A nanobody against a bacterial DUF2958 domain

The target, a bacterial DUF2958 domain-containing protein, has the sequence: MELIPTNIEQRLPPLYATEHVKLGDKIVHVKLFTPWTNWTWFVIEYNPETRICWGLVEGHETEWGYFSLDEIEAVEGRGGLRIERDIHFSVSSVRRLVEQGEIRGLV

The starting binder, a nanobody of 117 residues, has the sequence: QVQLVESGGGLVQSGDSLRLSCTASGRISSFNVMGWYRQAPGKRRELVADIYSRGRTYYADSVKGRFTISRDNTKDTVYLQMNSLKPEDTAVYYCNAKNYSEGENYWGKGTQVTVSS

Co-folded model of the target and the binder:
Amino acid sequence: MELIPTNIEQRLPPLYATEHVKLGDKIVHVKLFTPWTNWTWFVIEYNPETRICWGLVEGHETEWGYFSLDEIEAVEGRGGLRIERDIHFSVSSVRRLVEQGEIRGLV
Amino acid sequence: QVQLVESGGGLVQSGDSLRLSCTASGRISSFNVMGWYRQAPGKRRELVADIYSRGRTYYADSVKGRFTISRDNTKDTVYLQMNSLKPEDTAVYYCNAKNYSEGENYWGKGTQVTVSS
Repeated sequence: MELIPTNIEQRLPPLYATEHVKLGDKIVHVKLFTPWTNWTWFVIEYNPETRICWGLVEGHETEWGYFSLDEIEAVEGRGGLRIERDIHFSVSSVRRLVEQGEIRGLV
Repeated sequence: QVQLVESGGGLVQSGDSLRLSCTASGRISSFNVMGWYRQAPGKRRELVADIYSRGRTYYADSVKGRFTISRDNTKDTVYLQMNSLKPEDTAVYYCNAKNYSEGENYWGKGTQVTVSS
């Protein structure tokens, strides 16, 4: 599946575009996840030329970070499973996702 | 558990070069991506350079042409060669290693780089 389709890509802010926005007010546009673990990537900013994302990475802990879409697309898990985009995810603020329990362990 | 230890930071003058090293306590060939990040006071941690297990590299625009990331799997070490250093390169530099298949994300403690004008 295409992890960041063109219509979503067009709406994503470029890297650093939300630097002045309070952390809880930043908007998550895409949720990516591993079907074979509990790892989740919440995409807030994206550079389509380098395909570098910035947002939240949830695994053992939740951290702000950069991650490569090219590398995420190349990952293969157990049984040939791939990282997927959550097609049921609605665009939401970080604060709302924390309140809803979608984001855990954020410090 | 893998530990990442950075070295090679220091105080230098504008135009100088430095080489940072990041040595892992485990096999770096097991990571999908290793990279260097930096954080200046009052700024968010930013990506400087990544190197993938298959040798592909990416660089932040601010360092392209000046910095080179490389790896030595026999020494379990990743390097950042920093040439033509500028005062805006002043930051704590952190090594990072990720294995997305196993859900692993490791950070070093950081090494200070200070570039005086």

The site combines strands bearing the target's Trp41, Glu63, Tyr66 and Ser68, a helix bearing Glu71 and Ile72, and loops bearing Trp36, Trp39, Val75 and Glu76. At the start, the nanobody's framework gathers around Tyr66, its CDR2 rests against Ser68 and Glu71, and its CDR3 runs along the tryptophans. Numbering is sequential along each chain and follows no antibody scheme.

All structures and binding effects here are model predictions, and experiments might show otherwise. Each candidate carries one substitution and is compared with the running best, initially the starting binder.

With S101A, predicted binding to the target stays about level. The binder's Ser101, in CDR3, hydrogen bonds to the backbone of the target's Glu76 and, through its own backbone, to Trp36. Alanine lacks the hydroxyl and keeps only the Trp36 bond, which suggests that the Glu76 bond contributes little. The running best keeps its serine.

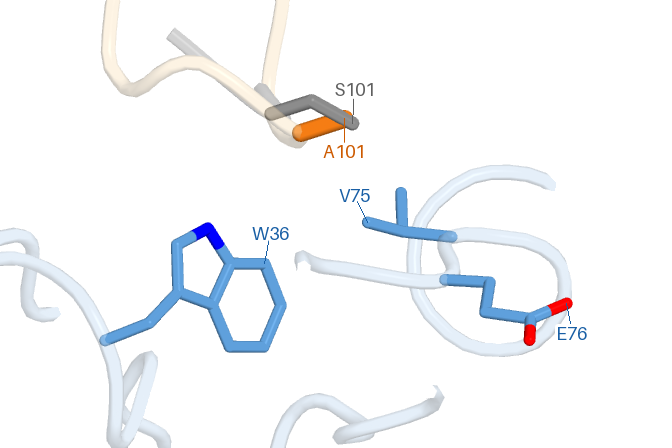
S101A beside the target's Trp36, Val75 and Glu76, with the old side chain gray, the new one orange and the target's residues blue. In every panel, a dashed line is a polar contact in that particular model; the discussion ignores those that don't recur across predictions.

What Y52T does to this binder is lower its predicted affinity. Tyr52, in CDR2, packs against the target's Ser68 and Glu71, whereas the threonine candidate cannot be placed reliably on the target. A short, branched side chain probably cannot cover the surface that the ring does, and the substitution is dropped.

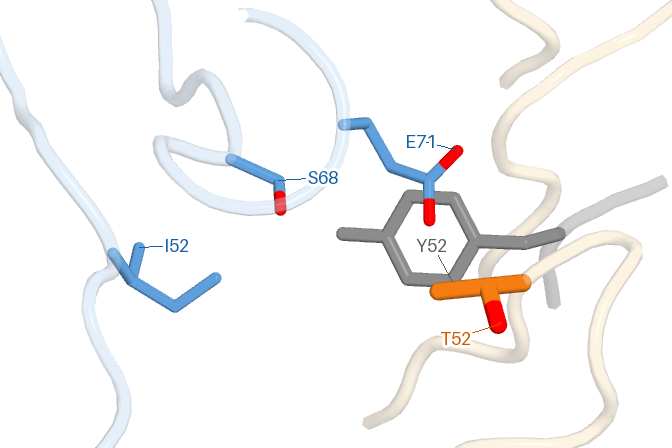
Y52T with the target's Ile52, Ser68 and Glu71.

Y100R is likely a setback for predicted binding. The binder's Tyr100, in CDR3, lies against the target's Trp41, Glu71, Ile72 and Val75, a largely nonpolar patch. With arginine, no dependable arrangement of the complex emerges. Glu71 could in principle pair with a positive charge, but that apparently does not make up for the ring.

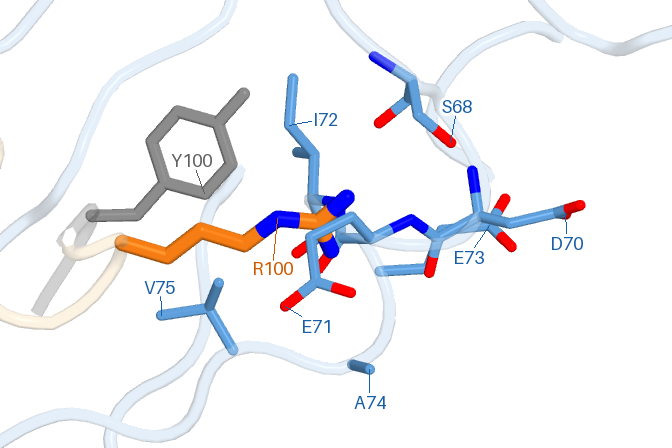
Y100R laid onto the earlier design's pose, near the target's Glu71, Ile72 and Val75.

With Y100F, predicted binding moves downward. Phenylalanine preserves the ring that meets the target's Trp41, Ile72 and Val75 and removes only the hydroxyl, yet the binding mode becomes uncertain. The hydroxyl may therefore matter, although the tyrosine's contacts include no hydrogen bond that would explain why.

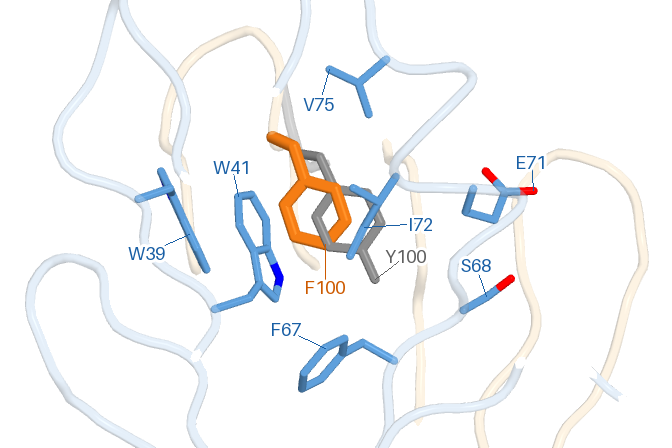
Y100F among the target's Trp41, Glu71, Ile72 and Val75.

The effect of K98Y is to lower predicted affinity. The binder's Lys98, near the base of CDR3, only grazes the target's Tyr66, and the tyrosine candidate has no well-defined position on the target. A rigid ring may fit poorly where a flexible chain sat, or the charge may be missed; so light a contact does not settle the matter.

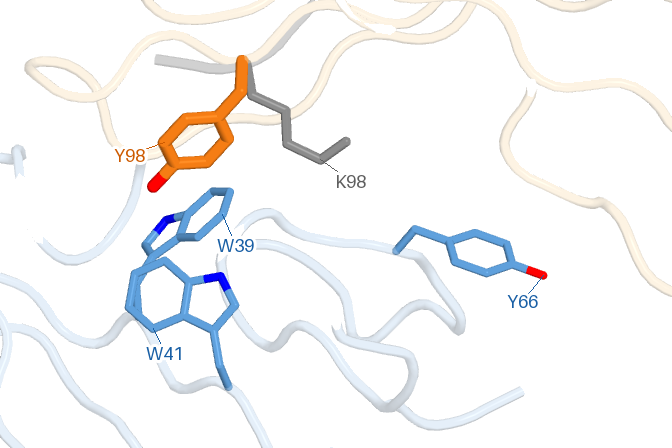
K98Y laid onto the earlier design's pose, with the target's Trp39, Trp41 and Tyr66.

Y100K is likely a step back in the modelled binding. The packing of the binder's Tyr100 against the target's Trp41, Glu71, Ile72 and Val75 gives way to an unresolved complex. Like arginine, lysine brings a flexible, charged chain to a patch that seems to prefer a flat ring.

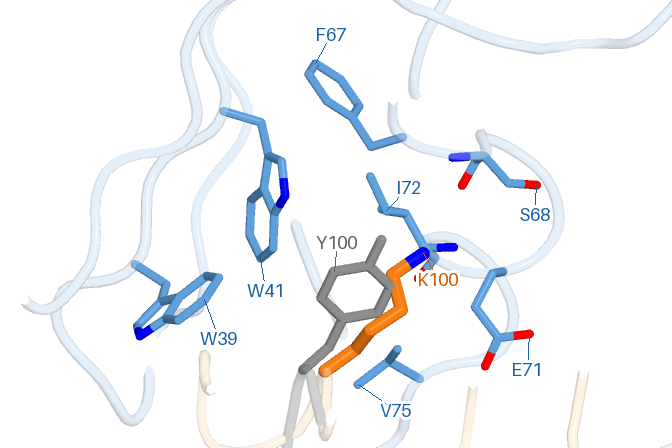
Y100K laid onto the earlier design's pose, among the target's Trp41, Glu71, Ile72 and Val75.

With S101N, predicted binding probably declines. Asparagine can form hydrogen bonds, but its candidate yields no trustworthy structure in which to look for the serine's links to the target's Trp36 and Glu76. Since alanine is tolerated, space may be tight here. The starting binder remains the running best.

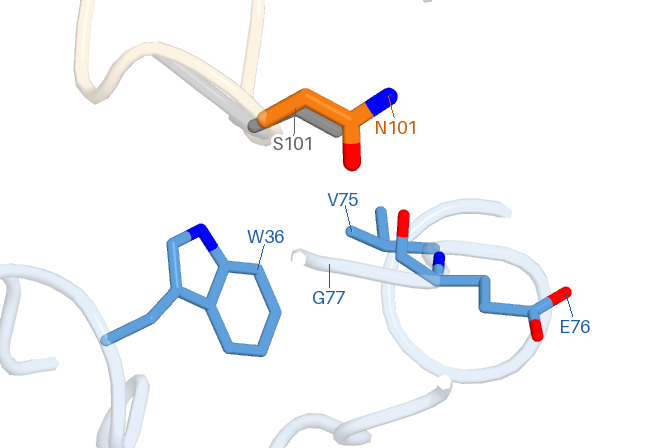
S101N beside the target's Trp36, Val75 and Glu76.

What Y58A does is raise predicted affinity by a large margin. The binder's Tyr58, in CDR2, merely brushes the target's Thr50, while the much smaller alanine packs on Tyr66. The binder's Leu47 now reaches the target's Gly65, and its Tyr52 gains packing on Phe67 and a hydrogen bond to that residue's backbone, although its Asn105 loses a hydrogen bond to Glu63. The bulky ring may have been keeping the nanobody from settling against the strand. This candidate becomes the running best.

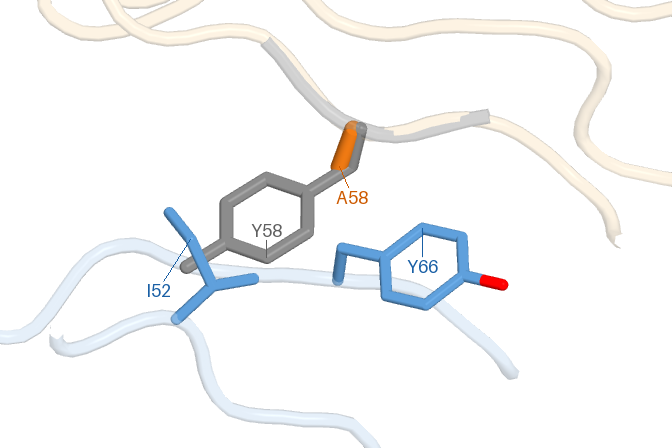
Y58A with the target's Ile52 and Tyr66, the old binder laid onto the new pose.

Y52W is likely a major setback for predicted binding. In the running best, the binder's Tyr52 fits among the target's Ile52, Phe67, Ser68 and Glu71 and hydrogen bonds to the Phe67 backbone. Tryptophan leaves the placement of the nanobody in doubt. Its double ring is plausibly too large for a space that threonine underfills.

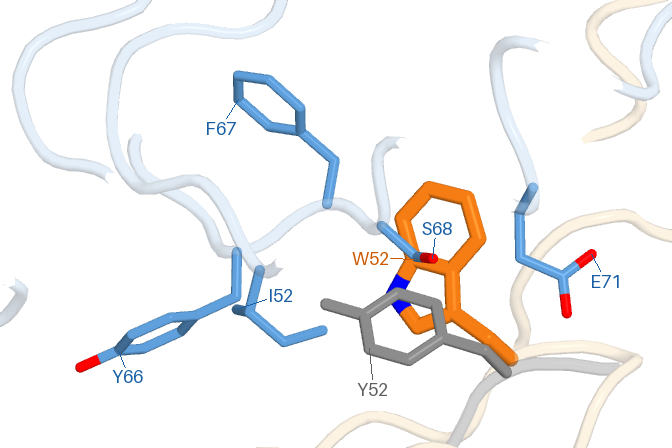
Y52W among the target's Ile52, Phe67, Ser68 and Glu71.

With S53Y, predicted binding falls sharply. The binder's Ser53, in CDR2, holds the target's Glu71 by hydrogen bonds from both side chain and backbone, whereas tyrosine makes only glancing contact with it. The binder's Tyr52 and Arg56 also lose their packing on the target's Ile52, and the return of the bond from Asn105 to the target's Glu63 does not compensate. A small hydrogen-bond donor seems to let this loop sit close to the glutamate.

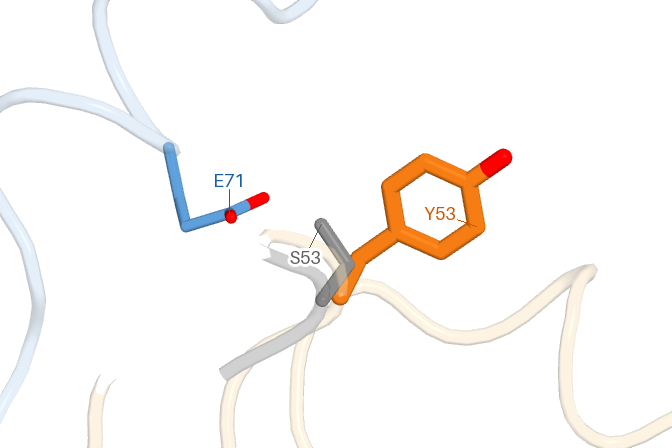
S53Y beside the target's Glu71.

The effect of Y52F is to raise predicted affinity. Phenylalanine gives up the hydrogen bond to the backbone of the target's Phe67, but retains the packing on Ile52, Phe67, Ser68 and Glu71 and extends it to Tyr66. Elsewhere, the binder's Arg45 forms a salt bridge with the target's Glu61, its Asp50 hydrogen bonds to the Tyr66 backbone, and its Ala58 reaches Ile52. Taken with threonine and tryptophan, this suggests that a single ring is the right size, and that it seats better without a hydroxyl. The running best is now Y52F/Y58A.

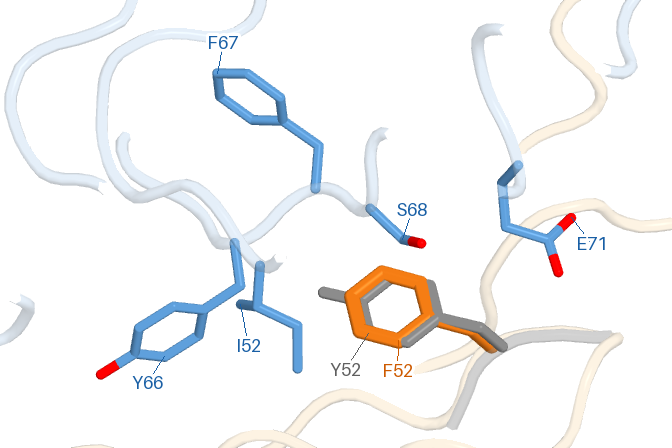
Y52F among the target's Ile52, Tyr66, Phe67, Ser68 and Glu71.

Y100L is likely a large loss in computed affinity. The binder's Tyr100 now packs on the target's Trp39, Trp41, Ile72 and Val75, and leucine keeps all but Ile72. The binder's Arg45 gains a salt bridge with the target's Glu63, while its Asp50 loses the bond to Tyr66. Nonpolar character alone seems insufficient without the reach and flat face of the tyrosine.

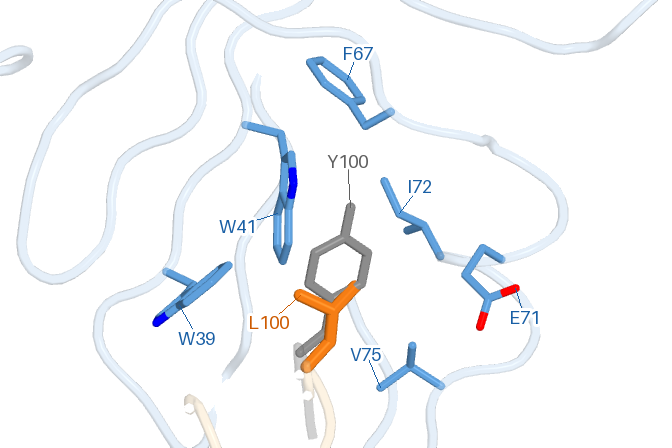
Y100L among the target's Trp39, Trp41, Ile72 and Val75.

With Y100G, predicted binding drops steeply. Glycine leaves no side chain to meet the target's Trp39, Trp41, Ile72 and Val75, and no convincing complex is found. The patch is presumably left unfilled, and the added backbone freedom may also loosen CDR3.

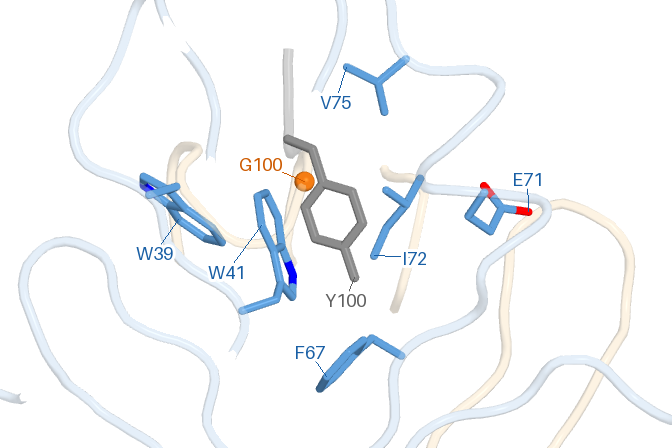
Y100G laid onto the earlier design's pose, with the target's Trp39, Trp41, Ile72 and Val75.

What N105D does to this binder is raise its predicted affinity. Asn105, in CDR3, packs on the target's Trp39, and the similarly shaped aspartate keeps that contact and adds His60. The salt bridge to the target's Glu63 passes from the binder's Lys98 to its Arg45, and its Asp50 loses the bond to the Tyr66 backbone. A carboxylate may be welcome beside histidine, though the contact seen is only packing, and the rearranged charges could also contribute. Y52F/Y58A/N105D becomes the running best.

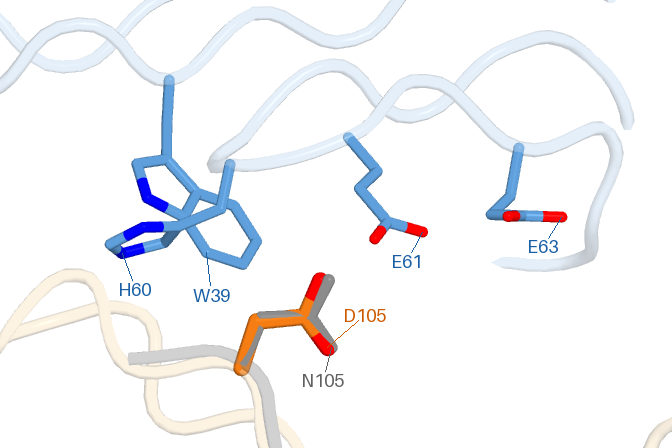
N105D with the target's Trp39, His60, Glu61 and Glu63.

Y100V is likely a serious setback for modelled binding. Like leucine, valine touches the target's Trp39, Trp41 and Val75 but misses the Ile72 that tyrosine reaches. The binder's Ala58 also parts from the target's Ile52. A short aliphatic group again appears unable to span the patch.

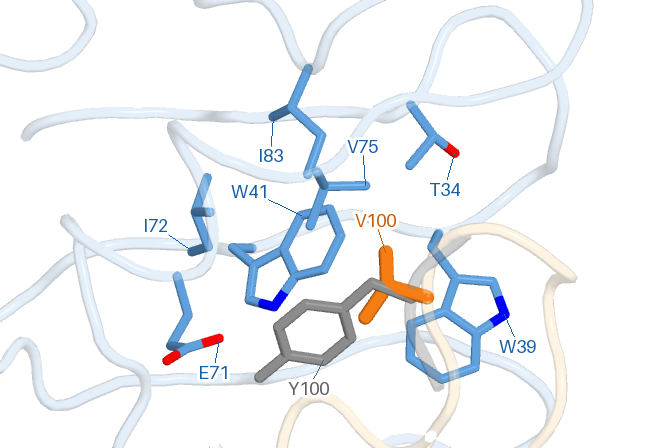
Y100V among the target's Trp39, Trp41, Ile72 and Val75.

With Y100W, predicted binding moves downward. Tryptophan keeps the tyrosine's contacts with the target's Trp39, Trp41, Ile72 and Val75 and adds Phe67 and Glu71. However, the binder's Ala58 loses the target's Ile52 and its Lys98 loses Val57. The larger ring may win local contact at the expense of the fit elsewhere, and it lacks the hydroxyl that the phenylalanine result points to.

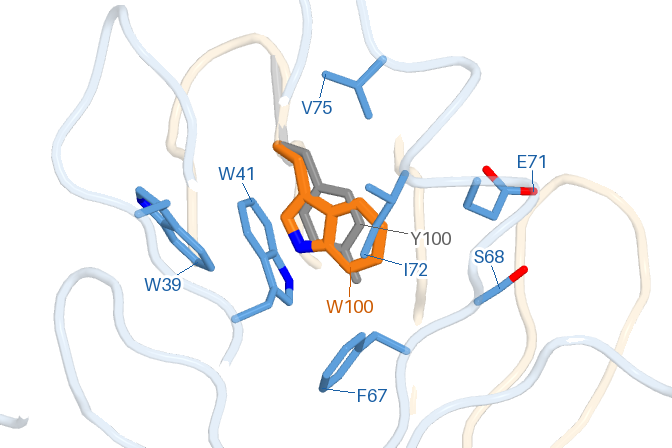
Y100W among the target's Trp39, Trp41, Phe67, Glu71, Ile72 and Val75.

The effect of Y100R, now made on Y52F/Y58A/N105D, is to lower predicted affinity greatly. The tyrosine's packing on the target's Trp39, Trp41, Ile72 and Val75 is again replaced by an ill-defined complex. The gains elsewhere evidently do not make a charged chain acceptable on this nonpolar surface.

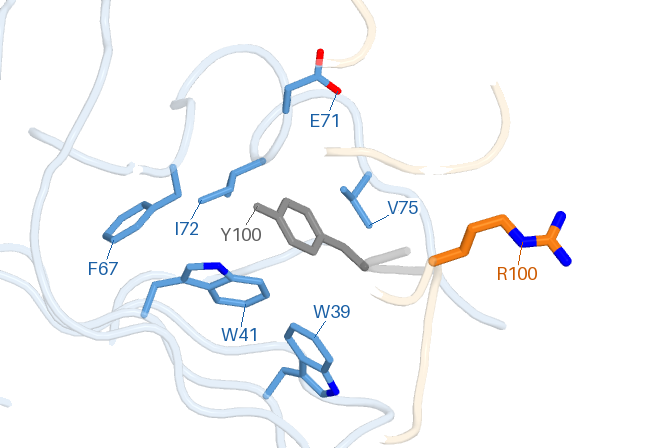
Y100R laid onto the earlier design's pose, among the target's Trp39, Trp41, Ile72 and Val75.

D105Y is likely a large step back in predicted binding. Tyrosine stays against the target's Trp39 but trades the aspartate's His60 contact for Glu61, to which the binder's Trp107 now hydrogen bonds. Asparagine also lacks the charge and the His60 contact, so the bulk of the ring may add to the cost. The aspartate is retained.

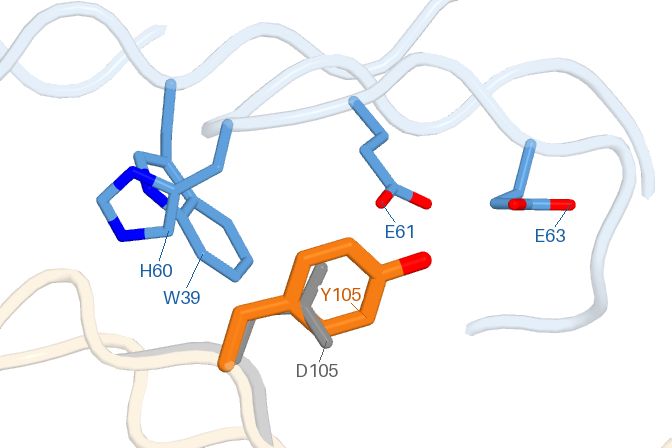
D105Y with the target's Trp39, His60, Glu61 and Glu63.

With G103V, predicted binding declines sharply. The binder's Gly103, in CDR3, makes backbone hydrogen bonds to the target's Trp39 and His60, and valine replaces these with packing on Thr37 and His60. The binder's Glu102 picks up a backbone bond to Trp39, but its Asp105 loses His60. Glycine probably permits a close approach or a backbone shape that a branched residue cannot, and the running best is unchanged.

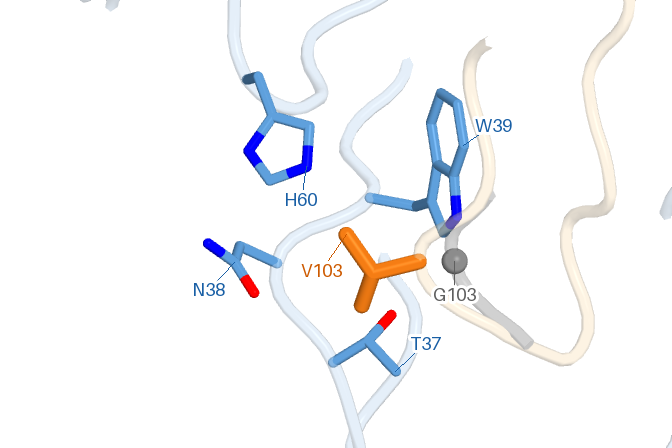
G103V with the target's Thr37, Trp39 and His60.

The best design overall is Y52F/Y58A/N105D, which has a confidently modelled interface and is predicted to bind far better than the starting nanobody. Its sequence is: QVQLVESGGGLVQSGDSLRLSCTASGRISSFNVMGWYRQAPGKRRELVADIFSRGRTAYADSVKGRFTISRDNTKDTVYLQMNSLKPEDTAVYYCNAKNYSEGEDYWGKGTQVTVSS

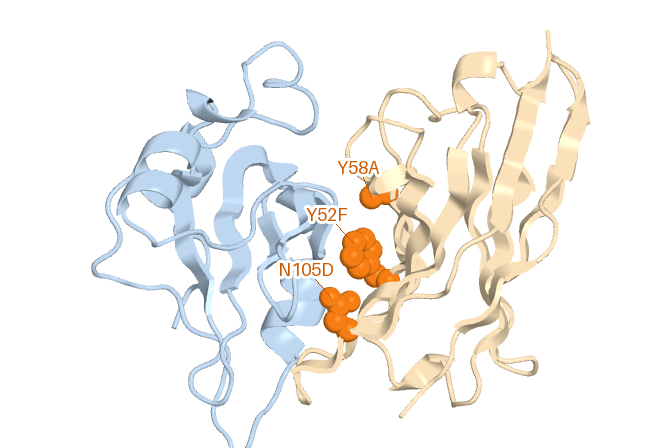
The whole final complex, with the target pale blue, the binder pale orange and the side chains that differ from the start as orange spheres.

Against this target, the predictions favor a close fit by both CDR2 and CDR3. In CDR2, they favor phenylalanine at position 52, among the target's Ile52, Tyr66, Phe67, Ser68 and Glu71, with serine at 53 to hydrogen bond to Glu71 and a small residue, alanine, at 58 against Ile52 and Tyr66. In the framework, the binder's Leu47 rests on the target's Gly65 and Tyr66 and its Arg45 pairs with Glu61 and Glu63, though neither position is tested by substitution.

In CDR3, the predictions favor tyrosine at 100, on the patch formed by the target's Trp39, Trp41, Ile72 and Val75, over every alternative tried. They also favor keeping lysine at 98, serine or alanine at 101, glycine at 103 for its backbone bonds, and aspartate at 105 beside the target's Trp39 and His60. They argue against tyrosine at 53, 58, 98 or 105, valine at 103, a side chain much smaller or larger than phenylalanine at 52, and charged or aliphatic replacements at 100. Rings are favored where the target has a fitting surface for them, and compact residues where the two chains must come close.